# Mutations in a minibinder designed against MobC

The target was the molybdopterin-guanine dinucleotide biosynthesis protein MobC from Enterobacterales: MSVKKTKDRVLTCRVSHEDFEKLEQMIADAGMSKSEYFRDVVINKKAEINVIVKDMQSLIFYYNKASNNLNQIAYKANSAHLENRISESLYGRVLNALIDIRSLLLKGVQDADKS

The starting design was a 94-residue minibinder: SSEVFILLSKANVVVVATYNALAQKLLKVIDDGDLDGIVKTLDLMDEATDIVIKMGELAEAIEAAGDNKEAVKKLMKALKDEIEKLKKVKSMVN

The predicted pose of the binder on its target:
């Protein structure tokens, strides 16, 4: 349990008119003072939420890209194997890689969703 | 804590980005008939998987350490080091 913190420092910065209007609207929507909003959102809570949303968007992007590649890898590897351009052993390694990639991507999306 | 949560989120992005790069490369080297490229890419994938397994173990250890701040600090440094190793593997995918 942390000791109650003193609020004895002042932070100032300059922002564009557009960013200030956005901030004022966000503060109004939250029903907080500016000081409470800054502490609650920036330091304690909402910076985490914004990072998580950005990371989730990245995960979805990479999952869709990799899923498209997996289908093409399976097709190309099967064709190469049937045409004797890759060995049975190498073909097996490629198939195992596809299973591993799909499993890890699906697990990553499931873990993010449960968070 | 918020620092742990942010680190785990970043770790997940690096994992998924690395496997996406490996999948893209594997598709290209198979399509090109580049047998050495296939072997090299699969070897990089094996290395990435070993790192990701270690990252998972560290994430579980962080959770298990609870509010032991010294243990969590050490485990987070170890996880950051594994993330950097994984970024190096990703950079080698070409």
């Amino acid at each position: 349990m942390s000791v109650k913190k003193t609020k004895d420092r002042v932070l100032t910065c300059r922002v564009s008119h557009e960013d200030f209007e956005k901030l004022e609207q966000m503060i109004a929507d939250a029903g907080m003072s500016k000081s409470e909003y800054f502490r609650d959102v920036v330091i304690n809570k909402k910076a985490e939420i914004n990072v998580i949303v950005k990371d989730m968007q990245s995960l979805i992007f990479y999952y869709n890209k990799a899923s498209n590649n997996l289908n093409q890898i399976a097709y190309k590897a099967n064709s190469a194997h049937l045409e004797n351009r890759i060995s049975e052993s190498l073909y097996g390694r490629v198939l195992n890689a596809l299973i591993d990639i799909r499993s890890l991507l699906l697990k990553g999306v499931q873990d993010a969703d449960k968070s | 804590s918020s620092e742990v949560f942010i680190l785990l989120s970043k770790a997940n992005v690096v994992v998924v980005a690395t496997y996406n790069a490996l999948a893209q490369k594997l598709l290209k080297v198979i399509d090109d008939g580049d047998l050495d490229g296939i072997v090299k890419t699969l070897d990089l994938m094996d290395e990435a998987t070993d790192i990701v397994i270690k990252m998972g173990e560290l994430a579980e250890a962080i959770e298990a350490a609870g509010d032991n701040k010294e243990a969590v600090k050490k485990l987070m440094k170890a996880l950051k080091d594994e993330i950097e190793k994984l970024k190096k593997v990703k950079s080698m995918v070409n």

The site was a long, mostly helical surface of MobC. It combined nonpolar residues, including Leu59, Ile73, Val94, Ile101 and Leu104, with the aromatic Tyr62 and charged residues such as Glu48, Lys76 and Arg93. The binder lay against it with its first two helices. All structures and binding outcomes were computed predictions, and none was tested by experiment. Each round mutated the best design so far and was compared with it.

## Round 1: alanine 23 to aspartate

This mutation in the binder's first helix was predicted to diminish binding and was not kept. Binder Ala23 had lightly touched target Asn69, Ile73 and Ile101. The variant could not be placed reliably on the target, but burying a charge beside two isoleucines was a plausible cost.

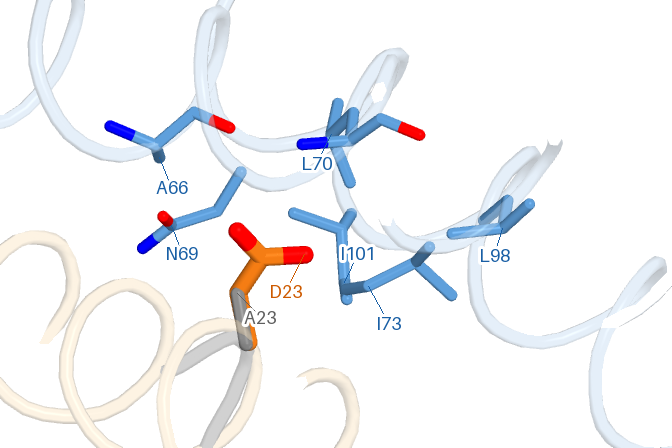
Binder alanine 23 to aspartate, overlaid on the earlier pose, with the old side chain gray, the new one orange, and target residues including Asn69, Ile73 and Ile101 blue. Dashes in these pictures mark polar contacts in a single prediction; some don't hold up in repeat predictions, and the text doesn't count them.

## Round 2: leucine 35 to histidine, aspartate 43 to threonine, methionine 45 to tyrosine

These second-helix mutations were predicted to destabilize the complex and were dropped. Binder Leu35 had packed against target Ile86, Asp43 had paired with target Arg93, and Met45 had covered target Ala97 and Ile101. Without a dependable model, the effects of altering a salt bridge and two nonpolar contacts could not be separated.

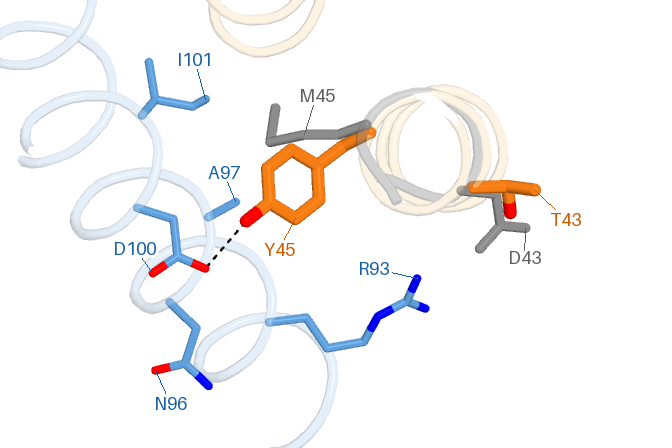
Binder methionine 45 to tyrosine and aspartate 43 to threonine, with target Arg93, Ala97 and Ile101.

## Round 3: alanine 23 to leucine, isoleucine 30 to glutamine, aspartate 46 to leucine

Predicted binding diminished, so the starting design stayed. Besides enlarging binder Ala23 near target Ile73, the mutations put a polar group where Ile30 had met target Lys76, Ala77 and Val94, and removed the charge pairing Asp46 with target Arg93. The new arrangement was uncertain, and any of these could have mattered.

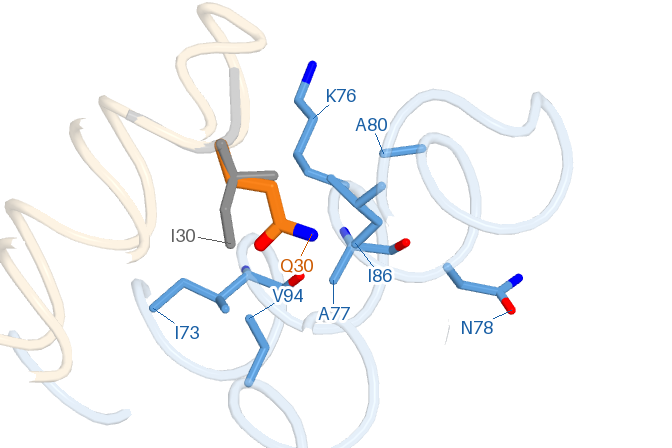
Binder isoleucine 30 to glutamine, overlaid on the earlier pose, with target Lys76, Ala77 and Val94.

## Round 4: valine 13 to leucine, glutamine 24 to threonine

This first-helix pair was predicted to leave binding about the same and was not adopted. Binder Leu13 kept the valine's contact with target Ser58 but exchanged target Asp55 for Tyr62. Binder Thr24 formed a hydrogen bond to target Asn69, which the glutamine had only grazed. The rearranged contacts apparently offered no net advantage.

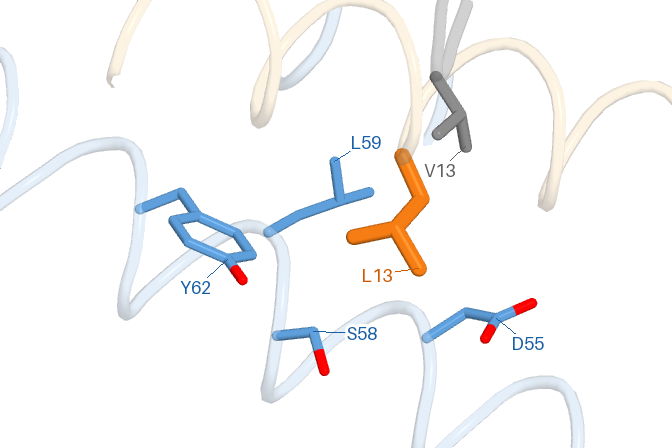
Binder valine 13 to leucine, with target Asp55, Ser58 and Tyr62.

## Round 5: serine 2 to asparagine, leucine 42 to tyrosine

Together these were predicted to destabilize the complex, and neither was retained. Binder Ser2 had hydrogen-bonded to target Glu48, while Leu42 had rested against target Arg93 and Val94. A tyrosine ring may have been too bulky there, although it was not tested alone and no reliable structure emerged.

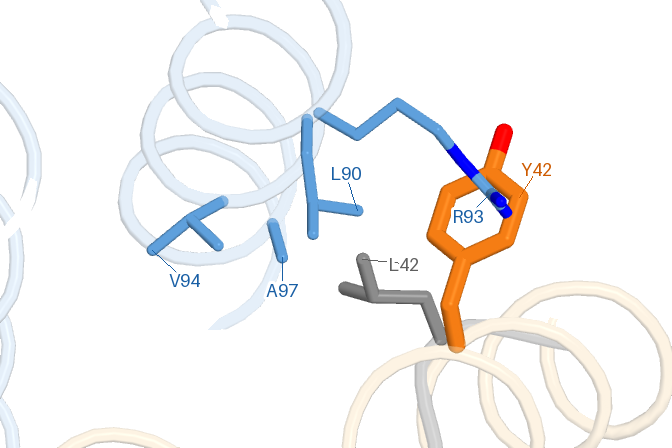
Binder leucine 42 to tyrosine, overlaid on the earlier pose, with target Arg93 and Val94.

## Round 6: serine 9 to proline, valine 39 to leucine

The pair was predicted to diminish binding and was discarded. Binder Ser9 had sat against target Asp55, and Val39 had brushed target Leu90 and Arg93. The new contacts were unresolved. Proline lacks the backbone hydrogen used in helical hydrogen bonds, so it may have distorted the binder's first helix.

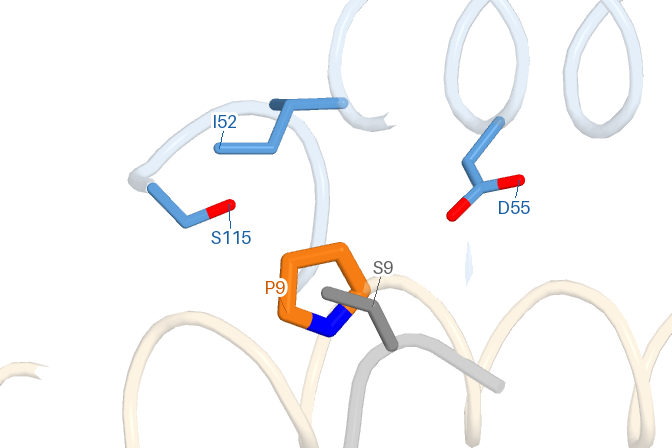
Binder serine 9 to proline, with target Ile52 and Asp55.

## Round 7: aspartate 46 to alanine

On its own, this mutation was predicted to destabilize the complex, and it was rejected. Binder Asp46 had formed a salt bridge with target Arg93, which alanine cannot do. Although the variant had no well-defined placement, the result suggested that acidic partners for this arginine helped anchor the second helix.

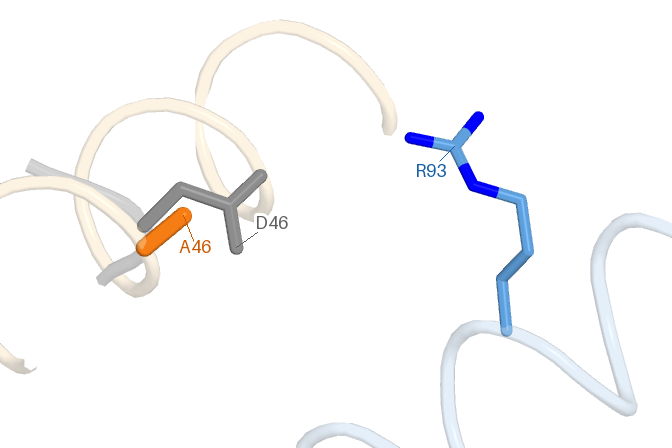
Binder aspartate 46 to alanine, with target Arg93.

## Round 8: serine 2 to leucine, tyrosine 19 to arginine, aspartate 46 to asparagine

These mutations were predicted to diminish binding and were set aside. They removed the binder's hydroxyl at target Glu48, put a charge where binder Tyr19 had met target Leu104, and neutralized a partner of target Arg93. Each was a plausible liability, but the model was too uncertain to distinguish them.

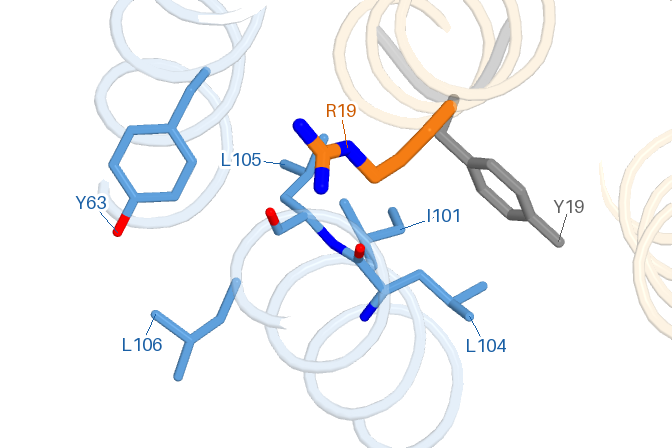
Binder tyrosine 19 to arginine, overlaid on the earlier pose, with target Ile101, Leu104 and Leu105.

## Round 9: phenylalanine 5 to tyrosine, isoleucine 30 to lysine

The combination was predicted to destabilize the complex and was not kept. Binder Phe5 had contacted target Ile52 and Ser115, and Ile30 had lain against target Lys76, Ala77 and Val94. Lysine may have been repelled by target Lys76, though no trustworthy structure was available to show this.

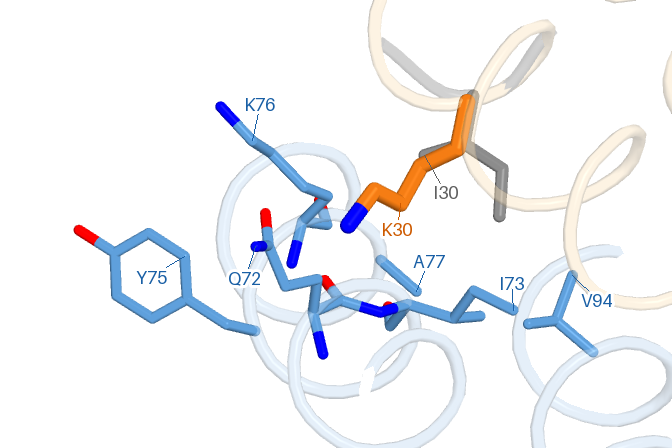
Binder isoleucine 30 to lysine, overlaid on the earlier pose, with target Lys76, Ala77 and Val94.

## Round 10: aspartate 43 to tryptophan

This single mutation was predicted to diminish binding and was dropped. Binder Asp43 had shared target Arg93 with binder Asp46. The tryptophan's contacts could not be established, so the cost may have come from an uncompensated loss of charge pairing, the large ring, or both.

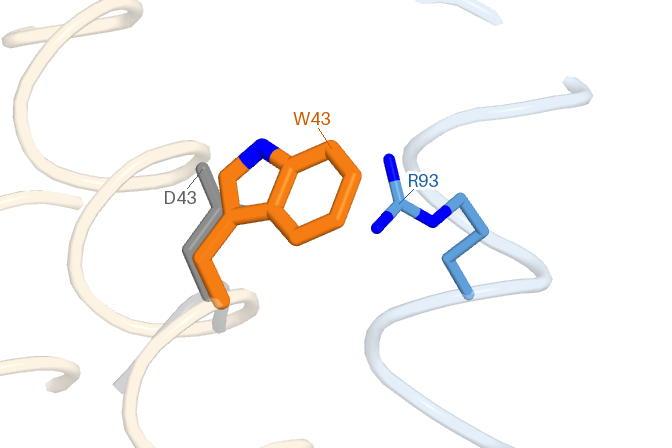
Binder aspartate 43 to tryptophan, with target Arg93.

## Round 11: serine 9 to histidine, alanine 23 to tryptophan, methionine 45 to tyrosine

The three together were predicted to destabilize the complex and were discarded. Binder Ser9 had contacted target Asp55, while binder Ala23 and Met45 had both lain near target Ile101. Three new rings may have crowded the interface, but the variant's geometry remained unclear.

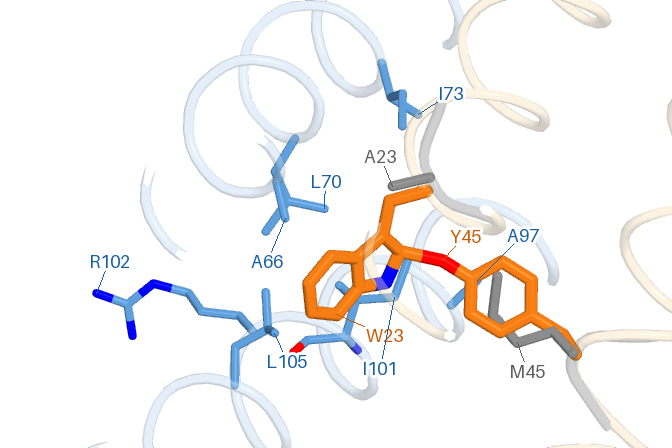
Binder alanine 23 to tryptophan and methionine 45 to tyrosine, overlaid on the earlier pose, with target Ile73, Ala97 and Ile101.

## Round 12: serine 2 to glutamate, valine 16 to tyrosine

Binding was predicted to diminish, and the pair was rejected. Binder Ser2 had hydrogen-bonded to target Glu48, and Val16 had fitted among target Leu59, Tyr62 and Leu105. With no reliable model, charge repulsion at the first site and crowding at the second both remained possible.

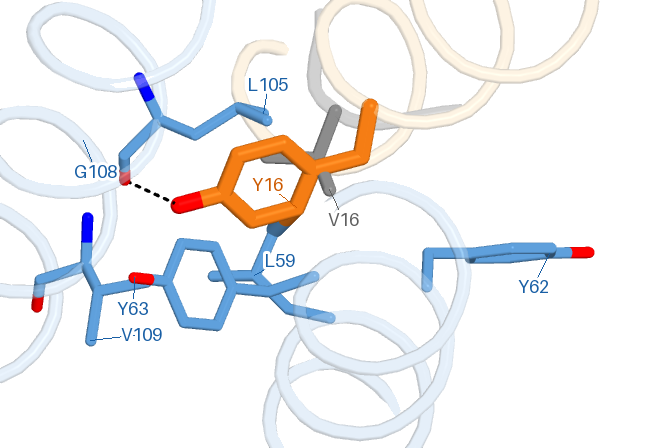
Binder valine 16 to tyrosine, with target Leu59, Tyr62 and Leu105.

## Round 13: glutamine 24 to methionine, leucine 27 to histidine, leucine 35 to methionine

This set was predicted to destabilize the complex and was not adopted. Binder Gln24 had made only marginal contact, whereas Leu27 had packed against target Gln72 and Ile73, and Leu35 against target Ile86. Replacing either leucine could have loosened the fit, but the new contacts were undetermined.

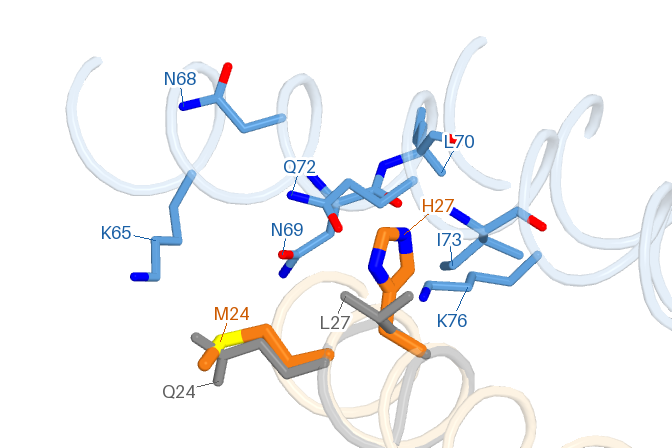
Binder leucine 27 to histidine and glutamine 24 to methionine, overlaid on the earlier pose, with target Lys65, Asn69, Gln72 and Ile73.

## Round 14: leucine 27 to histidine

Tested alone, this mutation was also predicted to diminish binding, so the starting design remained the best design so far. The variant could not be positioned with confidence. A flat, polar imidazole probably matched target Ile73 and Gln72 less well than leucine had, which could also account for the previous round.

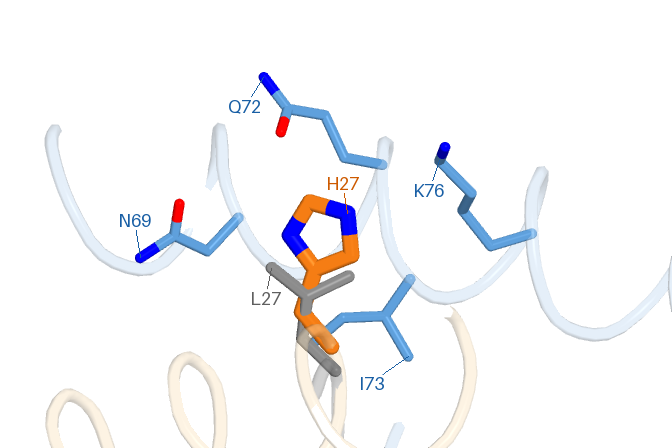
Binder leucine 27 to histidine, with target Gln72 and Ile73.

## Round 15: valine 16 to alanine, valine 39 to glutamate

This pair was predicted to boost binding greatly, and both mutations were carried forward. Binder Ala16 retained contact with target Tyr62 but gave up target Leu59 and Leu105, and binder Asn20 stopped packing against target Ala66. Binder Glu39, like the valine, only skimmed target Leu90 and Arg93.

The contacts did not explain the gain. A smaller residue at binder position 16 may have relieved crowding, or the added negative charge may have suited target Arg93, but neither mutation was tested separately.

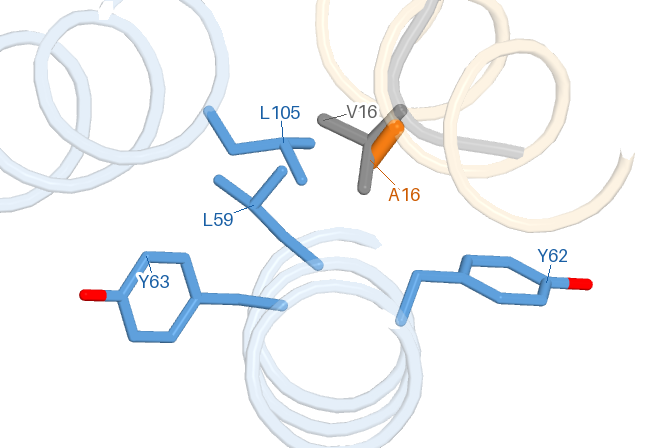
Binder valine 16 to alanine, with target Leu59, Tyr62 and Leu105.

## Round 16: methionine 45 to isoleucine

The mutation was predicted to stabilize the complex by a large margin and became part of the best design so far. Binder Ile45 covered target Ala97 and Ile101 as methionine had, and binder Thr49 gained contact with target Leu104. The shorter, branched and less flexible side chain may have let the second helix settle more closely against this nonpolar patch.

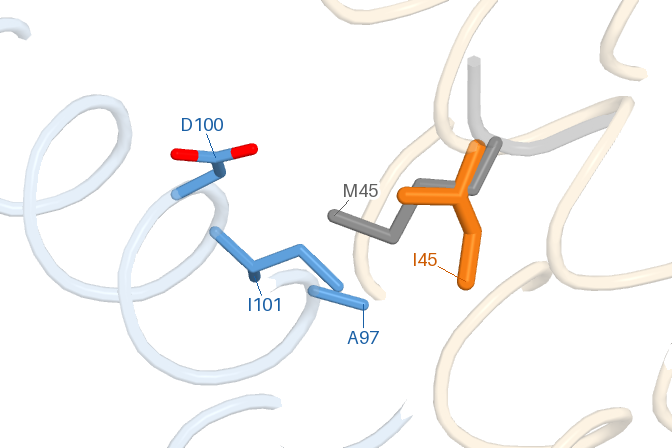
Binder methionine 45 to isoleucine, with target Ala97 and Ile101.

## Round 17: isoleucine 6 to leucine, alanine 23 to isoleucine, aspartate 43 to arginine

Predicted binding was essentially unchanged, and the set was not kept. Binder Leu6 added contact with target Val51, and Ile23 nestled among target Ala66, Asn69, Leu70, Ile73 and Ile101, indicating room for more than alanine. Binder Arg43 found no consistent partner, and the salt bridges from binder positions 43 and 46 to target Arg93 both disappeared. Binder Glu39 paired with that arginine instead, which, with the added packing, may have offset the losses.

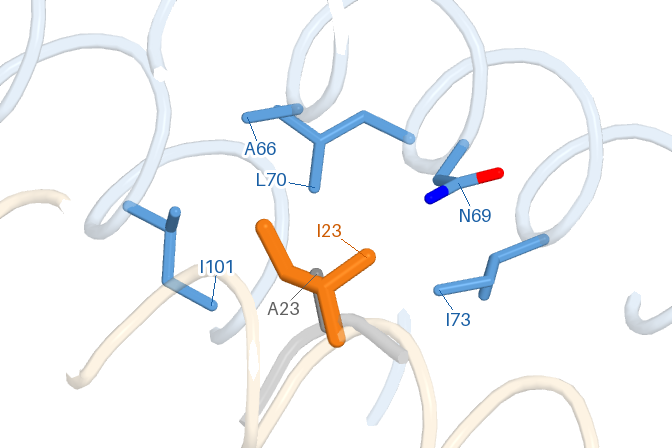
Binder alanine 23 to isoleucine, with target Ala66, Asn69, Leu70, Ile73 and Ile101.

## Round 18: asparagine 20 to leucine

The complex was predicted to be about as stable as before, so asparagine stayed. Binder Asn20 had contacted target Tyr62 and hydrogen-bonded to the backbone of target Ala66. Leucine lost that bond but packed against target Tyr62, Lys65 and Ala66, apparently an even trade between similarly sized side chains.

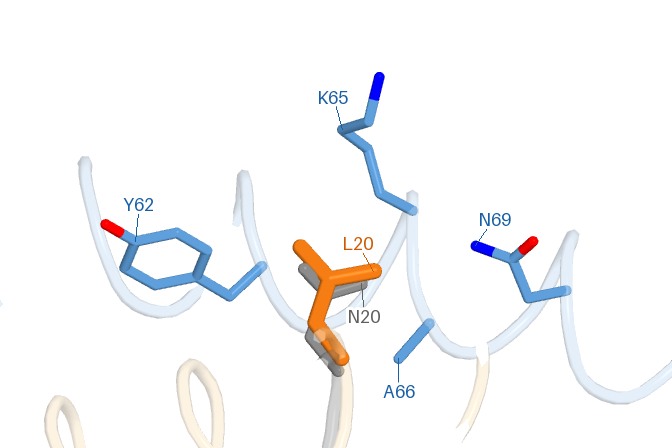
Binder asparagine 20 to leucine, with target Tyr62, Lys65 and Ala66.

## Round 19: phenylalanine 5 to leucine, alanine 17 to valine, glutamine 24 to glutamate

These first-helix mutations were predicted to boost binding and were all retained. Binder Glu24 formed a salt bridge with target Lys65, which glutamine had scarcely reached. Binder Val17 remained against target Tyr62, and Leu5 touched target Ile52 only lightly, as phenylalanine had in the preceding design.

Elsewhere in the binder, Ile6 gained contact with target Ile52, Ile53 met target Leu104, and Asn20 hydrogen-bonded to target Asn69. The new charge pair was a plausible contributor, but no variant isolated it.

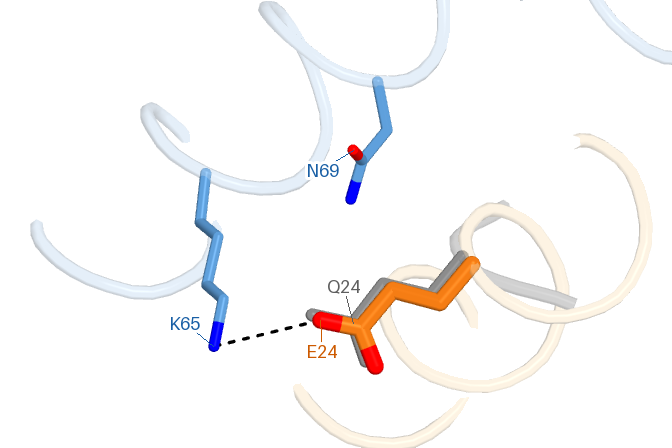
Binder glutamine 24 to glutamate, with target Lys65 and Asn69.

## The final design

The best design overall combined phenylalanine 5 to leucine, valine 16 to alanine, alanine 17 to valine, glutamine 24 to glutamate, valine 39 to glutamate and methionine 45 to isoleucine. Together they were predicted to boost binding greatly over the start, and the interface was modelled with confidence.

Its sequence was: SSEVLILLSKANVVVAVTYNALAEKLLKVIDDGDLDGIEKTLDLIDEATDIVIKMGELAEAIEAAGDNKEAVKKLMKALKDEIEKLKKVKSMVN

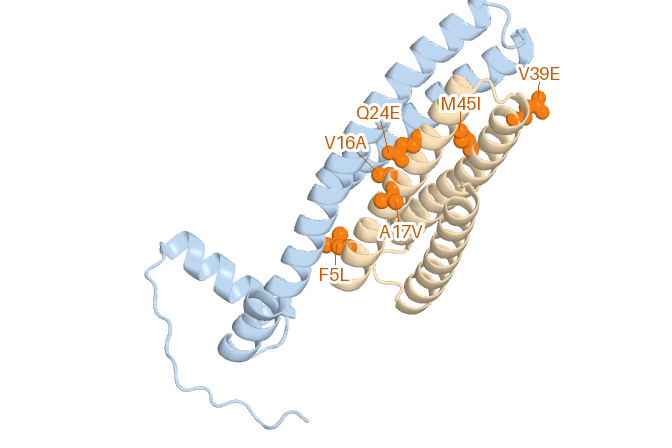
The whole final complex, with the target pale blue, the binder pale orange, and side chains that differ from the start as orange spheres.

## What the predictions favored against MobC

The predictions favored two helices with closely fitting nonpolar side chains. On the binder's first helix, Val17 met target Tyr62, Tyr19 covered target Ile101, Leu104 and Leu105, Leu26 and Leu27 held target Ile73, and Ile30 met target Lys76 and Ala77. On the second, binder Ile38, Leu42, Ile45, Val52 and Ile53 followed the target from Leu90 to Leu104. Isoleucine at binder position 45 was the only gain traced to a single mutation.

Acidic binder residues were favored opposite the target's basic ones: Glu24 at target Lys65, Asp31 at target Lys76, Glu60 at target Lys107, and Asp43 and Asp46 at target Arg93. Losing the bridges to that arginine was tolerated only in a variant where binder Glu39 took over. Binder position 20 accepted asparagine or leucine, and position 23 accepted alanine or, alongside other mutations, isoleucine.

The predictions disfavored aspartate at binder position 23, histidine at 27, and removing an acidic partner of target Arg93 without a replacement. Less certainly, because these came only in combinations, they argued against proline at binder position 9, large aromatic rings at 16, 23, 42 and 45, arginine at 19, and polar or charged side chains at 30.